# Nanobody variants against an archaeal acylphosphatase

The target is an acylphosphatase from Archaea.

Target sequence: MKKSIRVYITGNIQGIYFRSFIKENSERYNVKGFVRNLEDGRVEVFLEGNSEDVNKMIEVCKIGPKNAQVRDVQTKQEKFQDFKNFKVLHI

Starting nanobody: EVQLVESGGGLVQPGRSLTLSCAASGFTVSEFTMGWYRQAPGKQRELVAAIFEEHIKYADSVKGRFTISRDNAKNSIYLQMNSLRPEDTALYYCAAKELGSLEYQYWGQGTQVTVSS

Folding the sequences together gives this model.
């Protein structure tokens, strides 16, 4: 079953390293969508794919890469958007 | 029935090492996010380390001193604690979270670590 989740991440996380980490793992789990920095300092991640794979990506977001500080993760269900790949978006 | 059983706590001098173990039953540790938490008297429970697949997270206060690991054959996780400090004194809990869950659902009874100079 397909699932579309918008994720907001708070922490010490706005380097290019964090967004690349998210992209690499999303591609590994065959999850589509995007990641981008928000002006308020949060990172927004859109995750779309099979429910099991999206759940893995949510855990990856909560853990983060080495030396990142993920303090909080909020999720919101979204309508299916039919993303074809996973992209790092610029502001 | 899910069960988590911690062991390996004790009283140790500062600078020494301990290894905590957590044996799980009723689920497969490699399919869950697993974590170690600790709670000192009068303080909130805090994350020490978490592991999911190859992804590992440590609290800043323990980075470089503690190592989480998983042994899938024994269905267990471990916490190697080196260079222990009095501030590491706490009740240490093993915890497990199903993928997609907001919170850790399963908790052990805890094992006490006391570091006394």

All structures and outcomes here are computed predictions, not laboratory measurements.

## Contacts from CDR1 and CDR2

Problem: The binder's Phe52 (numbered sequentially along the chain) sits in CDR2 and rests against target Lys56 and Glu59. What does F52Q do?

Solution: The variant ranks far worse than the starting design, which remains the baseline. No reliable binding arrangement is predicted. Glutamine probably cannot replace the ring's broad contact with the hydrocarbon stems of those target side chains.

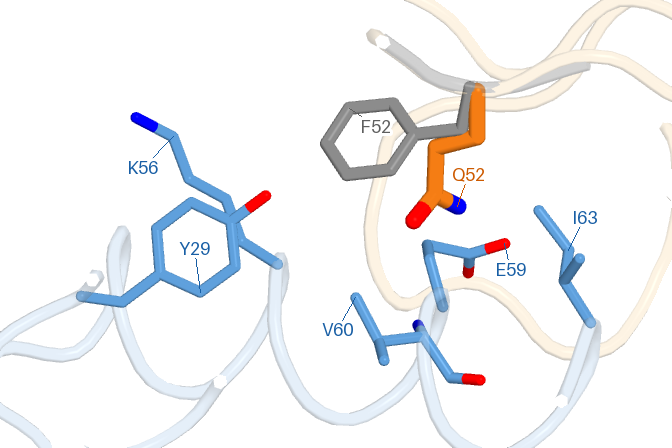
F52Q laid onto the baseline pose, with the old side chain gray, the new one orange, and target residues, including Lys56 and Glu59, blue. Throughout, dashed lines are the polar contacts of just the one model drawn; the description keeps to bonds found in a majority of the models.

Problem: Binder Thr33 in CDR1 hydrogen-bonds to target Glu59, and Glu54 in CDR2 forms a salt bridge with target Arg28. How does T33Q+E54K fare?

Solution: It ranks far worse, and its placement is uncertain. The lysine may repel target Arg28, and glutamine may be too long for threonine's hydrogen bond, but the effects cannot be separated.

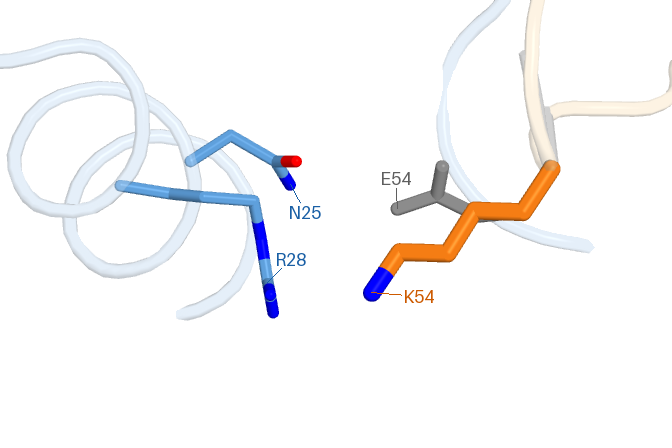
E54K beside target Asn25 and Arg28.

Problem: Binder Glu53 pairs with target Arg28, and both touches and hydrogen-bonds to target Tyr29. What happens when E53Q removes its charge?

Solution: The ranking is about the same, and the baseline keeps glutamate. Glutamine loses the salt bridge but retains the contacts with target Tyr29, suggesting that the charge is dispensable. Elsewhere, binder Leu99 shifts from target Glu59 to Asn55 and Lys56, and binder Ser101 loses its backbone bond to target Lys62.

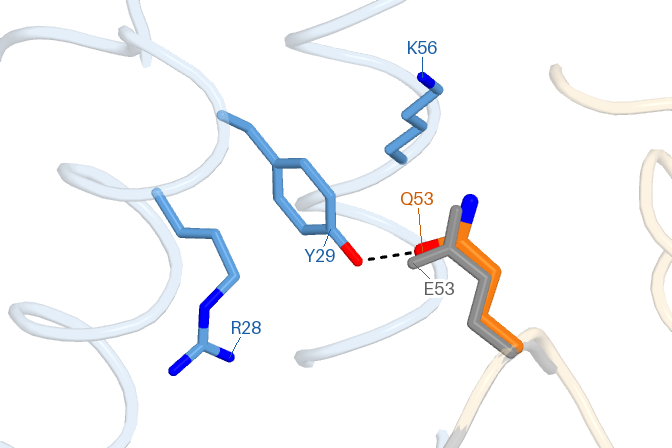
E53Q with target Arg28, Tyr29 and Lys56.

Problem: F52E puts an acid where the binder's ring meets target Lys56 and Glu59. How does it compare?

Solution: This variant ranks far worse, with no convincing fit. Any attraction to target Lys56 is probably outweighed by lost packing and repulsion from target Glu59.

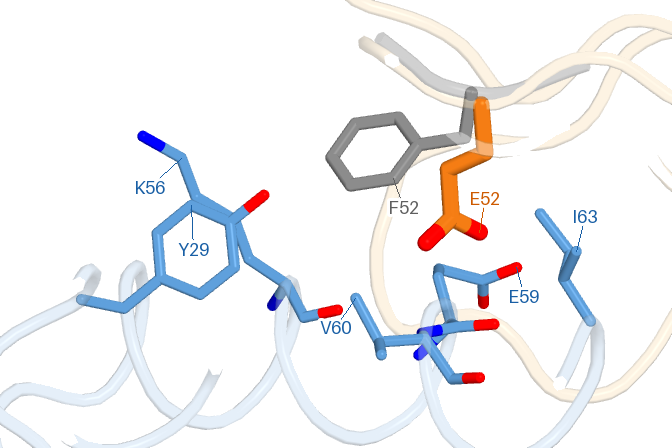
F52E laid onto the baseline pose near target Lys56, Glu59 and Val60.

## Around target Glu59

Problem: Leu99 in the binder's CDR3 lies against target Glu59. What follows from L99P?

Solution: It ranks better and becomes the baseline. Proline keeps the contact, and binder Thr33 now also presses against target Glu59. Proline restricts the backbone, which may hold the loop in a suitable shape.

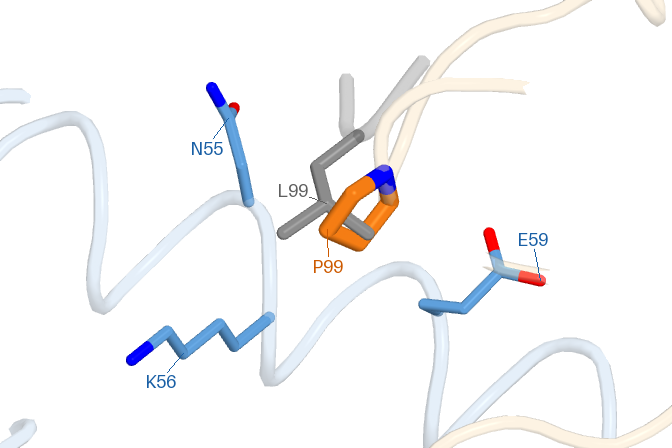
L99P beside target Asn55, Lys56 and Glu59.

Problem: Binder Thr33 now both touches and hydrogen-bonds to target Glu59. What comes of placing a positive charge there with T33K?

Solution: The result ranks far worse and yields no dependable complex. Although the charges are complementary, lysine may be too long for a space that fits threonine.

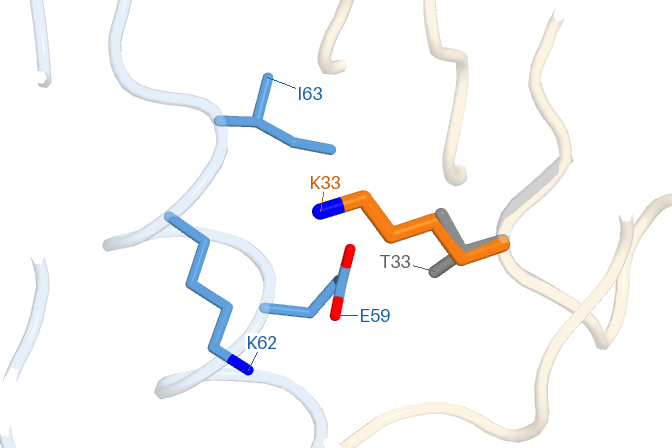
T33K laid onto the baseline pose near target Glu59, Lys62 and Ile63.

Problem: The backbone of binder Gly100, in CDR3, hydrogen-bonds to target Glu59. What does adding a methyl group with G100A do?

Solution: The variant ranks worse. Alanine keeps that bond, adds a backbone bond to target Lys62, and touches target Asn55 and Ile58. However, binder Lys57 loses its hydrogen bond to the backbone of target Lys62. Fitting the methyl group may strain the loop or nudge the binder aside.

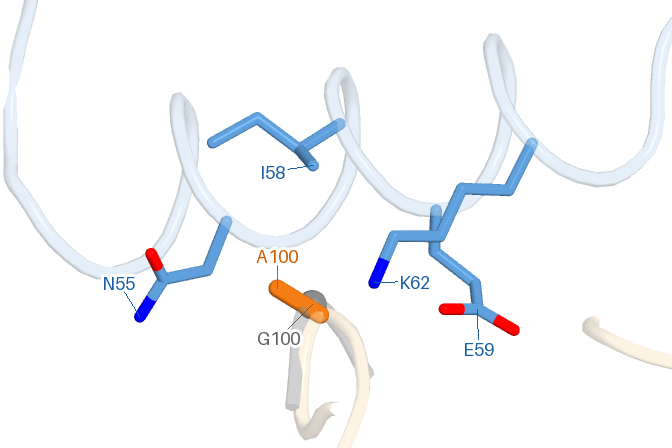
G100A among target Asn55, Ile58, Glu59 and Lys62.

Problem: Binder Lys97 in CDR3 forms a salt bridge with target Glu59 and lies near target Lys62. Where does K97N rank?

Solution: It ranks better and is carried forward. Asparagine hydrogen-bonds to target Lys62, and binder Pro99 gains contact with target Asn55. Relief from like-charge repulsion plausibly outweighs the lost salt bridge. Binder Thr33 also gives up its packing against target Glu59, and binder Lys57 its bond to the backbone of target Lys62.

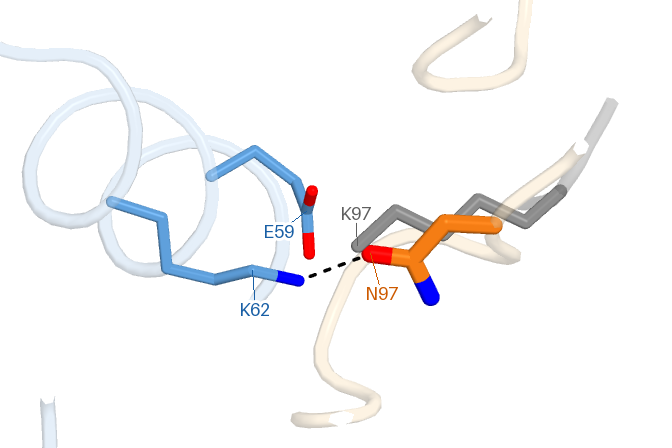
K97N with target Glu59 and Lys62.

Problem: In this baseline, binder Gly100 still bonds through its backbone to target Glu59. What is the effect of G100I?

Solution: Isoleucine ranks far worse, leaving the binder without a well-defined position. Its branched side chain probably crowds the target helix or disfavors a backbone shape that glycine adopts easily.

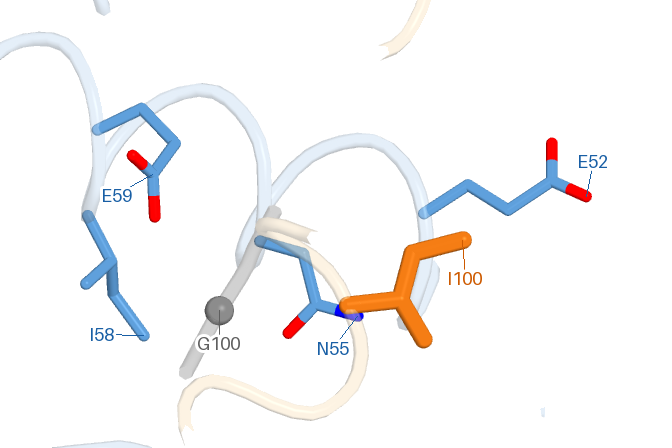
G100I laid onto the baseline pose near target Asn55, Ile58 and Glu59.

## The periphery and the CDR3 backbone

Problem: Binder Phe32 in CDR1 has no consistent contact with the target. How does F32Y fare?

Solution: It ranks about level with the baseline and is not kept. Tyrosine makes no lasting contact either, so its hydroxyl presumably finds no partner on the target.

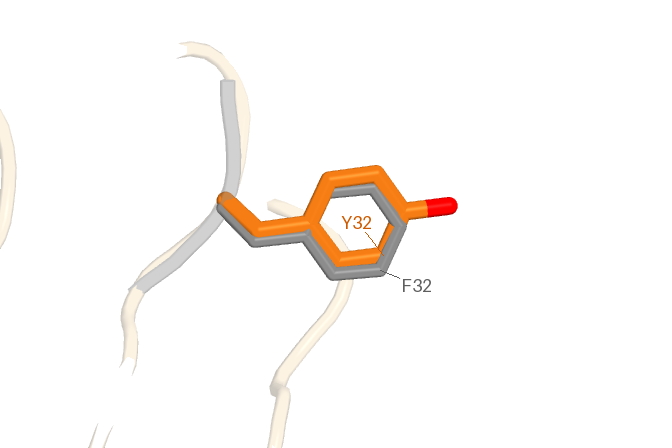
F32Y, with no target residue close enough to be drawn.

Problem: What happens when G100Y adds an aromatic ring where the binder's backbone bonds to target Glu59?

Solution: The variant ranks far worse, and no trustworthy arrangement emerges. Tyrosine offers a large packing surface, but a site that disfavors even alanine probably cannot accommodate it.

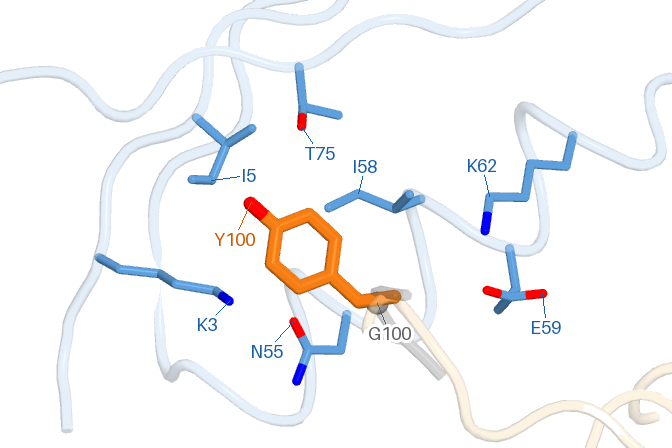
G100Y with target residues including Asn55, Ile58, Glu59 and Lys62.

Problem: Binder Ile56 in CDR2 only grazes target Ile63, while binder Gly100 makes its backbone bond to target Glu59. How does I56V+G100T compare?

Solution: The pair ranks far worse and cannot be placed with confidence. Threonine is the likelier cause, given the other replacements of this glycine, although I56V is not tested alone.

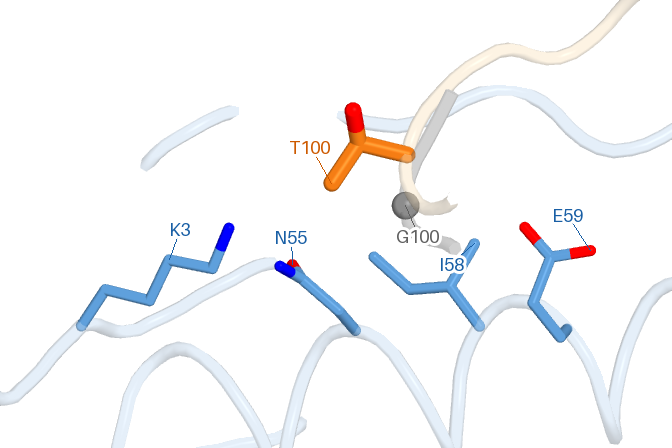
G100T near target Lys3, Asn55, Ile58 and Glu59.

## CDR2 and CDR3 along the target's helices

Problem: Binder Phe52 now lies against target Lys56, Glu59 and Val60. What does a different ring, through F52H, do?

Solution: Histidine ranks far worse, with no settled binding geometry. It is smaller and more polar than phenylalanine, which suggests that this site needs a broad nonpolar face.

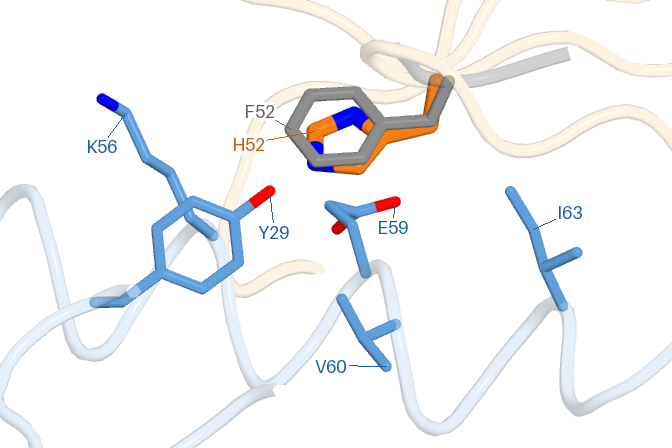
F52H among target Tyr29, Lys56, Glu59, Val60 and Ile63.

Problem: Binder Ile51 in CDR2 brushes target Ile63, and binder Pro99 rests on target Asn55 and Glu59. Where does I51T+P99R rank?

Solution: It ranks far worse. Threonine still brushes target Ile63. Arginine keeps proline's contacts and also reaches target Lys56, bringing like charges together, while binder His55 loses contact with target Val60. Repulsion and a looser loop are plausible causes, though I51T may contribute.

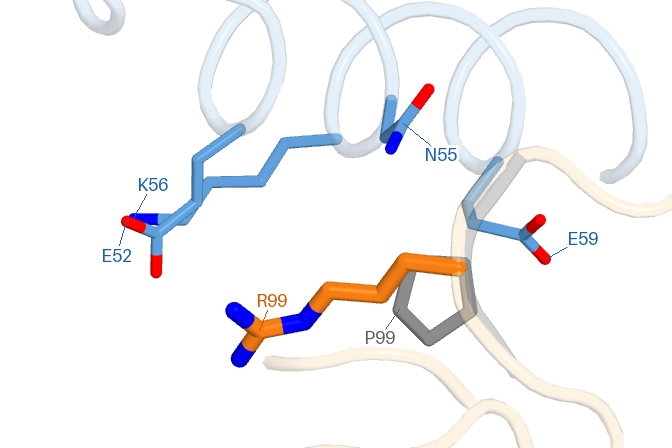
P99R with target Glu52, Asn55, Lys56 and Glu59.

Problem: Binder His55 in CDR2 contacts target Phe21, Val60 and Ile63 and hydrogen-bonds to target Asn25. Binder Phe52 covers target Lys56, Glu59 and Val60. What follows from F52K+H55T?

Solution: This combination ranks far worse and gives no credible complex. Removing both rings probably strips away much of the nonpolar packing. Other replacements of binder Phe52 are very costly alone, so little can be inferred about H55T.

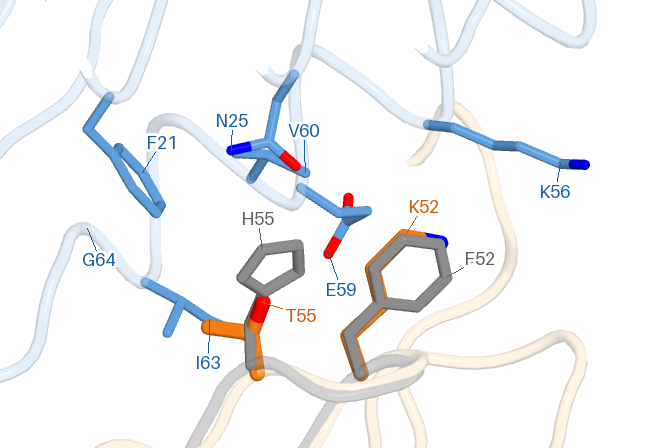
F52K+H55T laid onto the baseline pose near target Phe21, Asn25, Lys56, Glu59, Val60 and Ile63.

Problem: Binder Glu53 has a salt bridge to target Arg28, plus packing and a hydrogen bond with target Tyr29. What is the effect of E53Y?

Solution: The variant ranks worse. Tyrosine only skims target Tyr29 and Lys56. Since glutamine gives up the salt bridge without evident cost, the loss here probably comes from the weakened contact with target Tyr29.

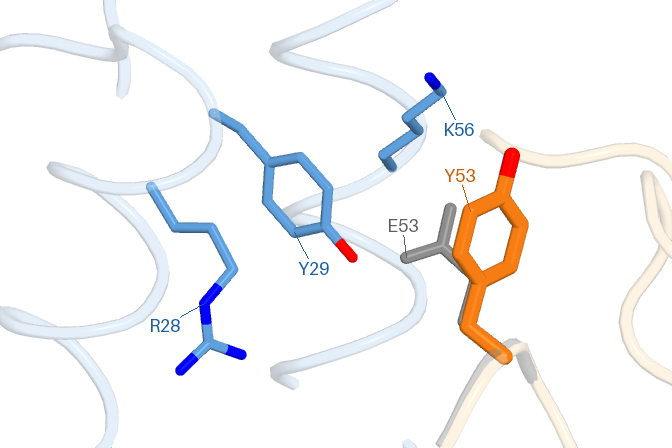
E53Y beside target Arg28, Tyr29 and Lys56.

Problem: Binder Phe52 meets target Lys56, Glu59 and Val60, and the backbone of Ser101 in CDR3 bonds to target Lys62. How does F52I+S101R fare?

Solution: It ranks far worse, with its position on the target unresolved. Isoleucine is nonpolar but may not match a flat ring, and arginine may repel target Lys62. Either or both could be responsible.

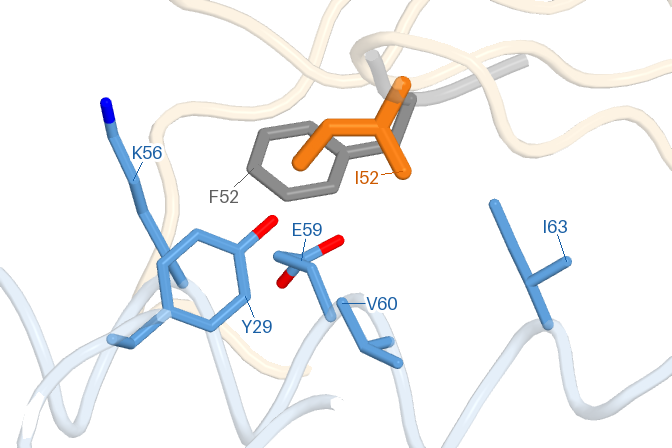
F52I with target residues including Lys56, Glu59 and Val60.

Problem: Binder His55 sits against target Phe21, Val60 and Ile63 and bonds to target Asn25, while Leu102 in CDR3 contacts target Val73. What does H55F+L102P do?

Solution: The pair ranks better and becomes the baseline. Phenylalanine keeps the nonpolar contacts and trades the hydrogen bond for packing against target Asn25. Proline only grazes target Lys62, and binder Lys57 regains its bond to that residue's backbone. A more hydrophobic ring may suit this patch, and proline may stiffen CDR3, but neither can be credited alone.

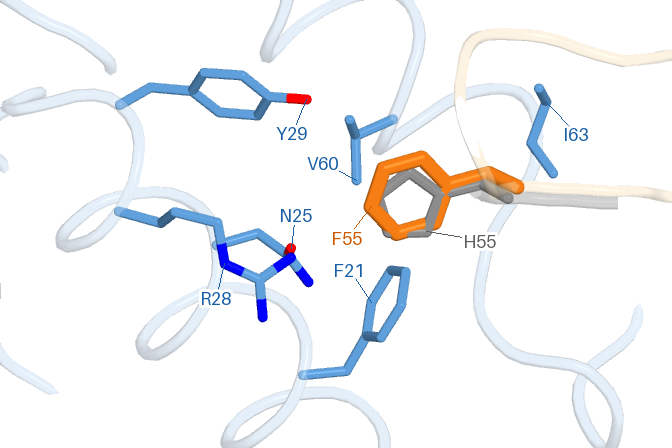
H55F with target residues including Phe21, Asn25, Val60 and Ile63.

Problem: Binder Pro99 lies against target Asn55 and Glu59. How does P99H compare?

Solution: Histidine ranks worse, so proline stays. Both touch the same target residues, so the contacts do not explain the difference. Losing proline's backbone restraint is a possible cause.

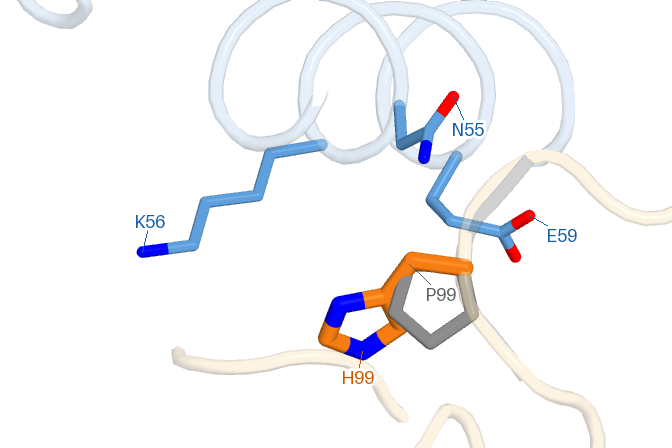
P99H beside target Asn55, Lys56 and Glu59.

## The whole interface

The best design carries H55F+K97N+L99P+L102P. It ranks far better than the start, and its interface is predicted with confidence.

Final sequence: EVQLVESGGGLVQPGRSLTLSCAASGFTVSEFTMGWYRQAPGKQRELVAAIFEEFIKYADSVKGRFTISRDNAKNSIYLQMNSLRPEDTALYYCAANEPGSPEYQYWGQGTQVTVSS

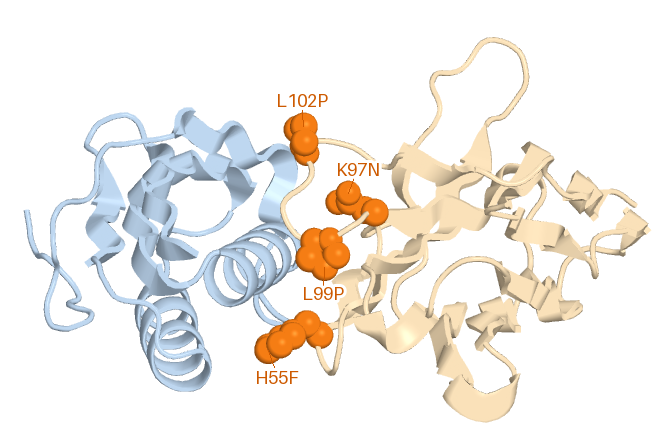
The final complex, with the target pale blue, the binder pale orange, and side chains that differ from the start as orange spheres.

The predictions favor nonpolar aromatic rings in CDR2 against the target's helices. Binder Phe52 covers target Lys56, Glu59 and Val60, and every variant replacing it ranks far worse. Binder Phe55 covers target Phe21, Asn25, Val60 and Ile63, though its support comes only from a paired substitution.

Around these rings, the favored contacts are polar. Binder position 53 accepts glutamate or glutamine to engage target Tyr29, and the final design has no salt bridge there. Binder Glu54 pairs with target Arg28, while binder Lys57 rests on target Ile63 and bonds to the backbone of target Lys62 and Val70. Short polar side chains appear to suit binder positions 33 and 97, where threonine and asparagine both hydrogen-bond to target Glu59 in the final design.

In CDR3, the predictions favor Pro99 against target Asn55 and Glu59, followed by Gly100 and Ser101, whose backbones bond to target Glu59 and Lys62 respectively. They disfavor every side chain tried at binder position 100, and suggest avoiding polar replacements for binder Phe52, long side chains at binder position 33, and positive charges facing the side chains of target Arg28, Lys56 or Lys62.